# Minibinder variants against a bacterial 2Fe-2S ferredoxin-type protein

The binder covers a mostly helical surface of a bacterial 2Fe-2S ferredoxin-type domain-containing protein. Acidic side chains lie there alongside methionines, cysteines and a phenylalanine, with neighboring loops and a little strand completing the site.

Target sequence: MIKVTYRSADGAEQAVAVEPGMSVMEVAMLQNVDGIVAECGGGCSCATCHVFVDDQWYDSFDAPADEESSMLEFLDGVQPTSRLSCQLLLRPDHDGLSLRTPHTQG

Starting minibinder, 93 residues: SNYMNIMMFAALFAKKVGERAGLSKEELKRILKRNAAKYKGSLRGLMRDLVKLAGKEIARKALEDMYRAIKNERSRREARRIFEKIFEEVVND

The predicted pose of the binder on its target:
Amino acid sequence: MIKVTYRSADGAEQAVAVEPGMSVMEVAMLQNVDGIVAECGGGCSCATCHVFVDDQWYDSFDAPADEESSMLEFLDGVQPTSRLSCQLLLRPDHDGLSLRTPHTQG
Amino acid sequence: SNYMNIMMFAALFAKKVGERAGLSKEELKRILKRNAAKYKGSLRGLMRDLVKLAGKEIARKALEDMYRAIKNERSRREARRIFEKIFEEVVND
Repeated sequence: MIKVTYRSADGAEQAVAVEPGMSVMEVAMLQNVDGIVAECGGGCSCATCHVFVDDQWYDSFDAPADEESSMLEFLDGVQPTSRLSCQLLLRPDHDGLSLRTPHTQG
Repeated sequence: SNYMNIMMFAALFAKKVGERAGLSKEELKRILKRNAAKYKGSLRGLMRDLVKLAGKEIARKALEDMYRAIKNERSRREARRIFEKIFEEVVND
């Protein structure tokens, strides 16, 4: 089990305990994390998996593939720590992972 | 999931079209937003708009650029299967 903390733009925090092997987005959907599911209405077709990975954790994930980078280029509110949560695969060394959801998805 | 992969492939394809056709990022964003509003993010609609804008020869070359850029073999095969079918339907319509 590893602990993952999702922080919403309004300051709410939601910590979940999960087994490694799922993506950050899959965990968020299963746990109904605010800011990832609610802003999109539950669909994956509108690129609503945008998250900011805290600086200390950013390099713990593989670099984004070109298709992910291309998608990020078209989103509003992109920052250097921006990733698509569907691409962030959880490993055992991610225990304590912290990330934030953007104020707006899109 | 397949939906997220398709969206990322579509963004990569649009980027490759823009690079070859000399389109700005802002023009590409408008095309993507129009597609989302008009066609509910339809890949067929996006293909049609991009082929109309850039021409089928540029769109064909952009498809090959996209396939070359996708490093994961399974993902590349899936993108090719989906995008070749839609491209042929659009250009033969």

At the start, binder helix 1 lays M4, M7, M8, A11, L12 and K15 against this surface, mainly along target residues D66 to F74. From binder helix 2, L28, K29 and L32 gather around target F74, while K33 pairs with target D76.

All structures here are modeled, and every effect on binding is a computed estimate that has not been tested experimentally. Each candidate carries mutations made on the running best, initially the starting binder, and is compared with it.

## 1. M to S at position 7 and L to K at position 12

Together, these helix 1 mutations are predicted to impair binding severely. In the running best, binder M7 rests against target S45 and M71, and binder L12 against target D66, E67 and S70. The candidate has no reliable bound pose and is set aside. Loss of nonpolar packing is a plausible cause, though the two effects cannot be separated.

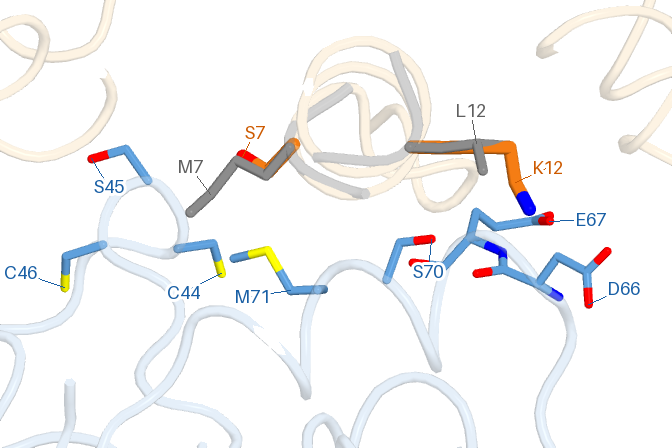
M to S at position 7 and L to K at position 12, overlaid on the earlier pose near target S45, D66, E67, S70 and M71, with old side chains gray, new ones orange and target residues blue. Here and below, any dashes link polar atoms that lie close in one sampled model; only those that persist from model to model count as bonds in the text.

## 2. K to A at position 15

Alanine at this helix 1 position underperforms in silico and is dropped. Binder K15 lies against target E73 and forms a salt bridge with it, whereas A15 makes no lasting contact. Binder K25 picks up a salt bridge to target E73, apparently without making up the loss.

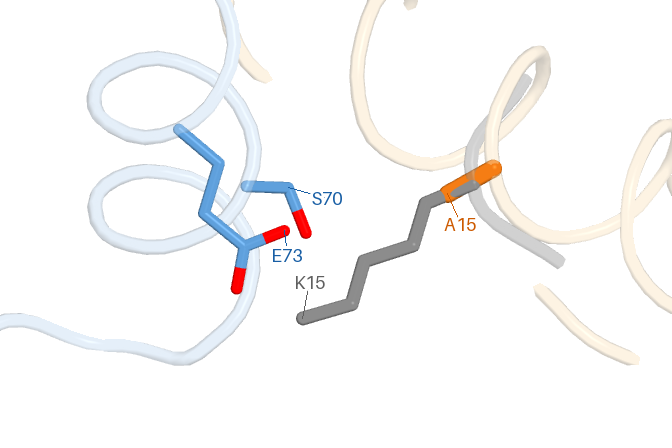
K to A at position 15, beside target S70 and E73.

## 3. K to Q at position 15

The glutamine candidate is predicted to bind more weakly than the running best. Binder Q15 hydrogen-bonds to target S70 and touches F74, but the salt bridge to E73 is gone, and binder M7 loses contact with target M71. A neutral polar group seems a poor substitute for the charge, so lysine stays.

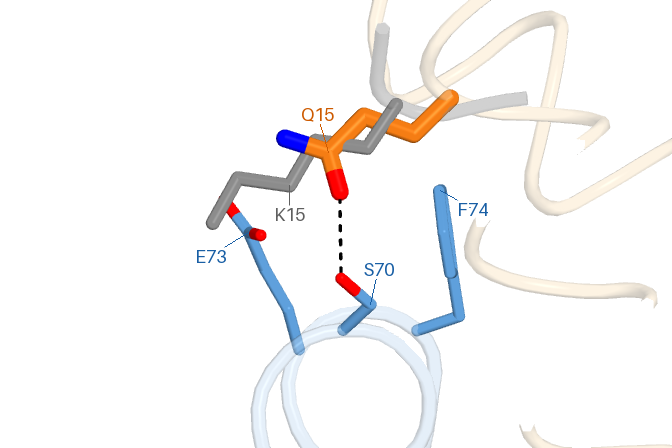
K to Q at position 15, with target S70, E73 and F74.

## 4. A to G at position 11

Glycine here is predicted to impair binding greatly and is not kept. The methyl group of binder A11, on helix 1, nestles among target S70, M71 and F74, and without it the binder cannot be placed with confidence. Glycine probably costs both that packing and some helix stability.

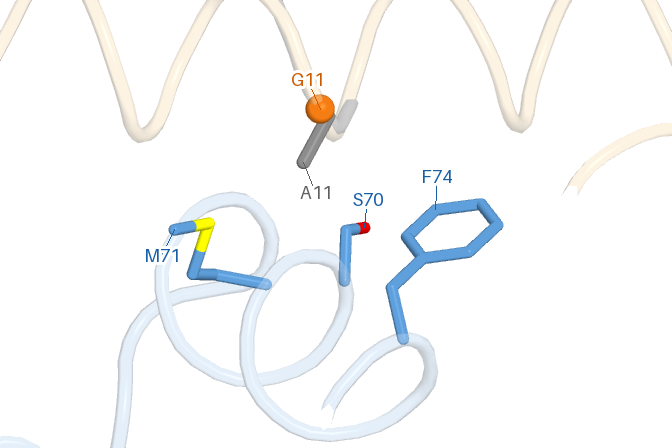
A to G at position 11, overlaid on the earlier pose with target S70, M71 and F74.

## 5. L to I at position 23

This candidate outperforms the starting design in silico and becomes the running best. Position 23 sits in a binder loop, where neither side chain holds a steady contact with the target. The contacts do not explain the gain.

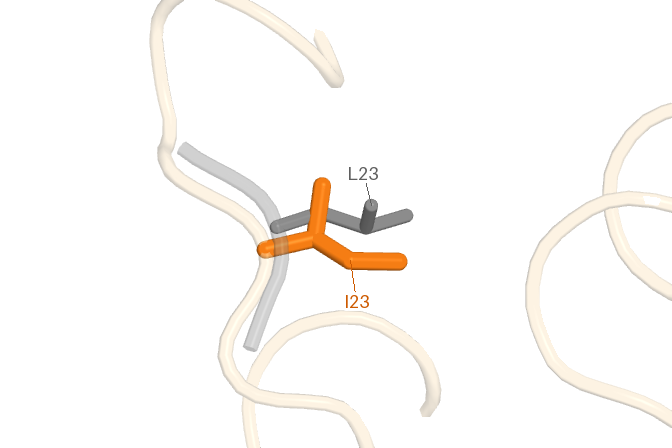
L to I at position 23, with no target residue near enough to show.

## 6. L to R at position 12

With arginine here, the design is predicted to bind far more weakly, so leucine remains. In the running best, binder L12 meets target E67 and S70, while the candidate yields no dependable pose. Despite the nearby acid, this spot appears to need compact nonpolar packing more than a positive charge, which also fits the lysine in candidate 1.

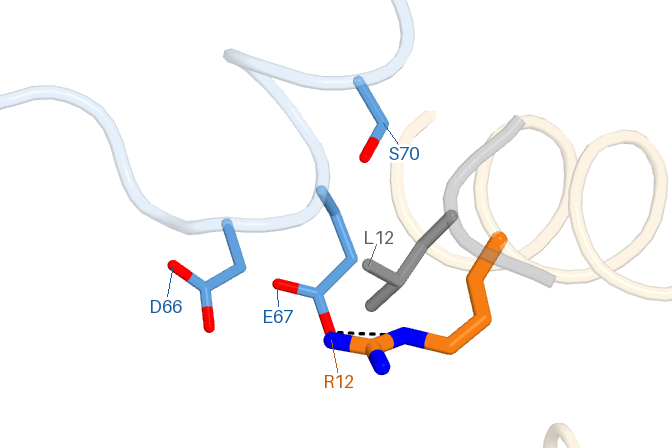
L to R at position 12, near target D66, E67 and S70.

## 7. S to R at position 75

This helix 5 mutation is predicted to improve binding and is carried forward. Binder S75 has no stable partner on the target, but R75 forms a salt bridge with target E67 and a hydrogen bond to Q87. The long, positive side chain likely helps by reaching polar groups that serine cannot.

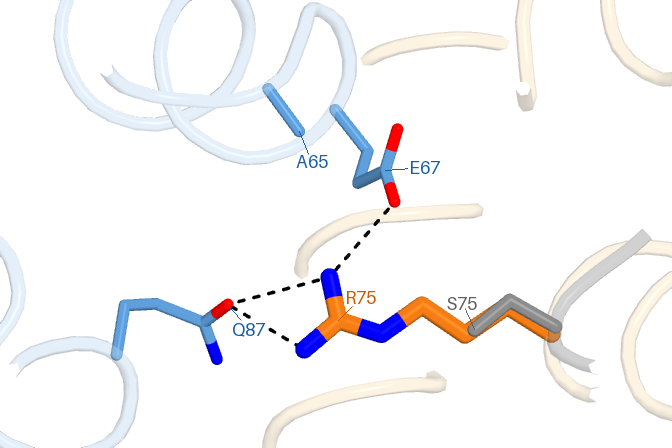
S to R at position 75, with target A65, E67 and Q87.

## 8. K to N at position 40 and R to K at position 75

The pair leaves predicted binding about the same, and the running best stands. Binder K40, in a loop, only grazes target G42, and N40 makes no persistent contact. Binder K75 preserves arginine's salt bridge to target E67 and hydrogen bond to Q87, suggesting that either positive residue can serve.

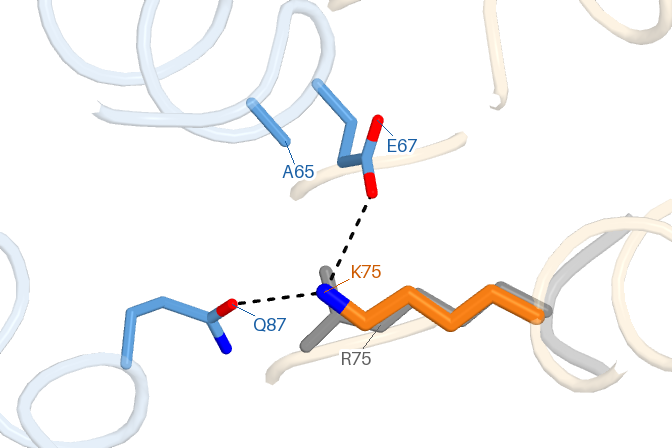
R to K at position 75, with target A65, E67 and Q87.

## 9. A to L at position 11

Leucine underperforms in silico by a wide margin and is discarded. Where binder A11 fits against target S70, M71 and F74, the larger residue leaves no convincing bound arrangement. Read alongside the glycine result, this suggests a tight space suited to a methyl group.

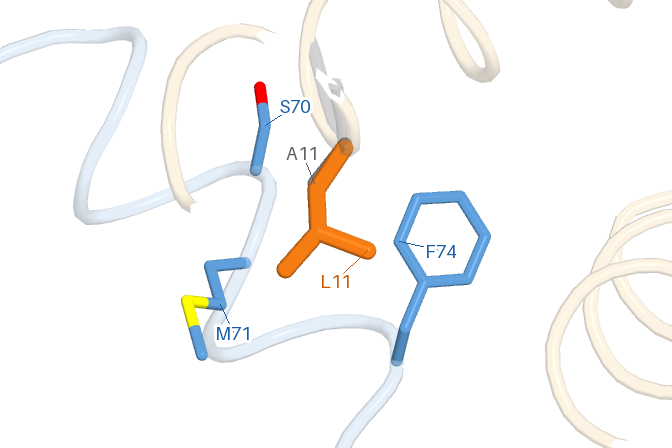
A to L at position 11, overlaid on the earlier pose with target S70, M71 and F74.

## 10. K to N at position 40

On its own, this loop mutation performs on a par with the running best in silico and is not adopted. The faint touch on target G42 disappears, and binder M7 gains contact with target C46. As in candidate 8, binder K40 seems to contribute little.

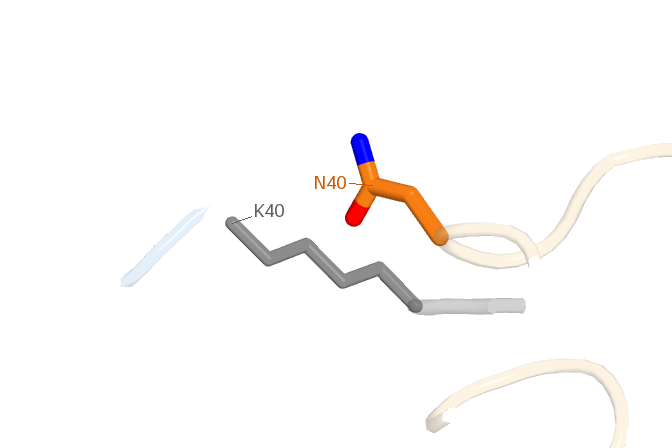
K to N at position 40, with no target residue close enough to draw.

## 11. A to G at position 69

Predicted binding is essentially unchanged by this helix 4 mutation, and alanine is retained. Binder A69 brushes target D66, and G69 just skims D66 and E67. Unlike the methyl group at binder position 11, this peripheral one appears dispensable.

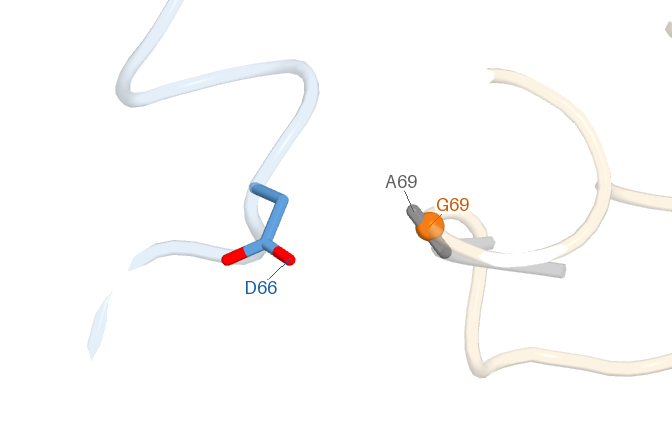
A to G at position 69, next to target D66.

## 12. K to L at position 15

The leucine candidate is predicted to bind much more weakly and is set aside. Binder K15 currently lies against target E73 and F74 and forms a salt bridge with E73, but with L15 no trustworthy pose emerges. Alanine, glutamine and leucine all remove the charge, which points to the salt bridge as important. The contacts leave open why leucine costs the most.

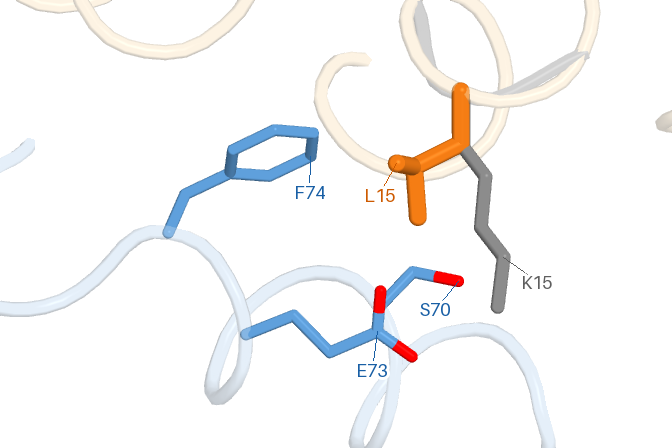
K to L at position 15, overlaid on the earlier pose with target S70, E73 and F74.

## 13. F to Y at position 9 and L to F at position 32

This candidate is predicted to bind more tightly, and both mutations enter the running best. On helix 1, binder Y9 leans on target E67 as F9 does. On helix 2, binder L32 touches only target F74, whereas F32 spans M71 and F74. Meanwhile, binder M7 loses target M71, and binder K15 loses target F74. The ring at position 32 may cover the nonpolar patch more fully, but neither mutation is tested alone.

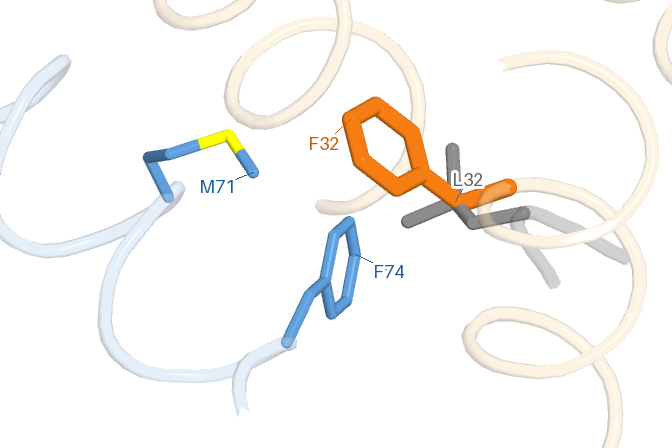
L to F at position 32, with target M71 and F74.

## 14. F to L at position 32 and R to I at position 75

In silico, this pair underperforms heavily, and neither mutation is kept. Binder L32 retains target F74 but gives up M71, while binder I75 loses both polar links to target E67 and Q87. The pose shifts, with binder Y9 gaining a hydrogen bond to target E67 and binder I70 losing contact with that residue. Both mutations plausibly contribute, in unknown shares.

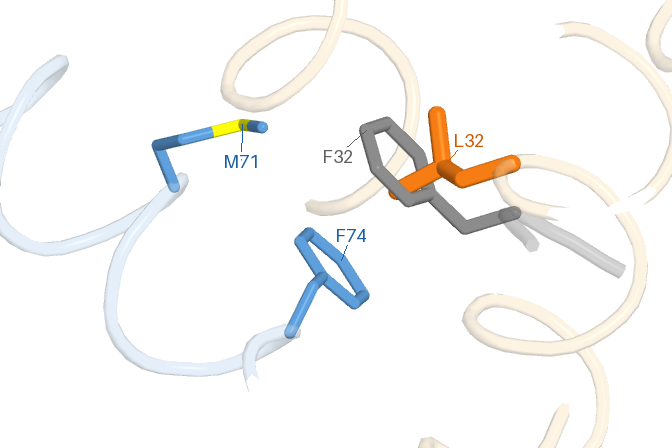
F to L at position 32, with target M71 and F74.

## 15. Y to Q at position 3

Glutamine near the start of helix 1 makes no appreciable difference to predicted binding, so tyrosine stays. Binder Y3 has only glancing contact with target C46, and Q3 is similarly marginal against target G43 and C44. Neither seems to bear much of the interface.

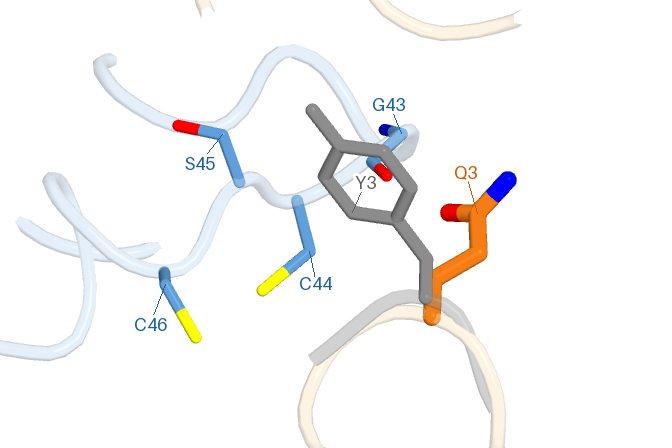
Y to Q at position 3, near target G43, C44, S45 and C46.

## 16. K to G at position 33

This helix 2 candidate roughly matches the running best in silico and does not replace it. Binder K33 forms a salt bridge with target D76, while G33 has no sustained contact. That ion pair may be worth little because water competes for it, or because binder K29 also pairs with target D76.

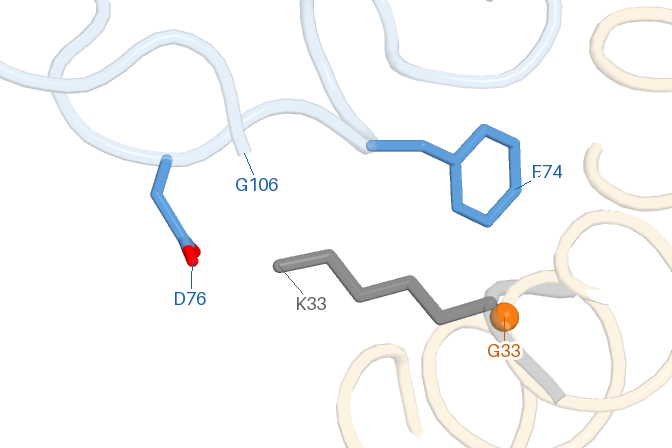
K to G at position 33, with target F74, D76 and G106.

## The best design and what the target favors

Candidate 13 is the best overall and is predicted to bind far more tightly than the start, with a confidently modeled interface. It carries F to Y at position 9, L to I at position 23, L to F at position 32 and S to R at position 75.

Final sequence: SNYMNIMMYAALFAKKVGERAGISKEELKRIFKRNAAKYKGSLRGLMRDLVKLAGKEIARKALEDMYRAIKNERRRREARRIFEKIFEEVVND

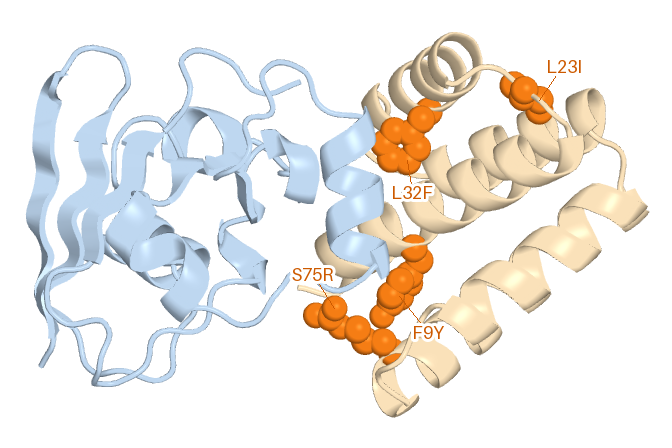
The final complex, with the target pale blue, the binder pale orange and side chains that differ from the start as orange spheres.

The predictions favor a closely fitted nonpolar center. Binder position 11 suits alanine against target S70, M71 and F74, and binder position 12 suits leucine against target E67 and S70. Binder A14, L28, K29 and F32 surround target F74, with F32 favored in combination with binder Y9. Binder M4 and M8 add broad packing, though neither is varied.

Around that center, the predictions favor long, positive side chains at binder position 15, facing target E73, and at position 75, where arginine or lysine reaches target E67 and Q87. They also prefer isoleucine at binder position 23, for unclear reasons, and tolerate the mutations tried at positions 3, 33, 40 and 69. They argue against glycine or bulk at position 11, a positive charge at position 12, and loss of the charge at position 15 or, probably, 75.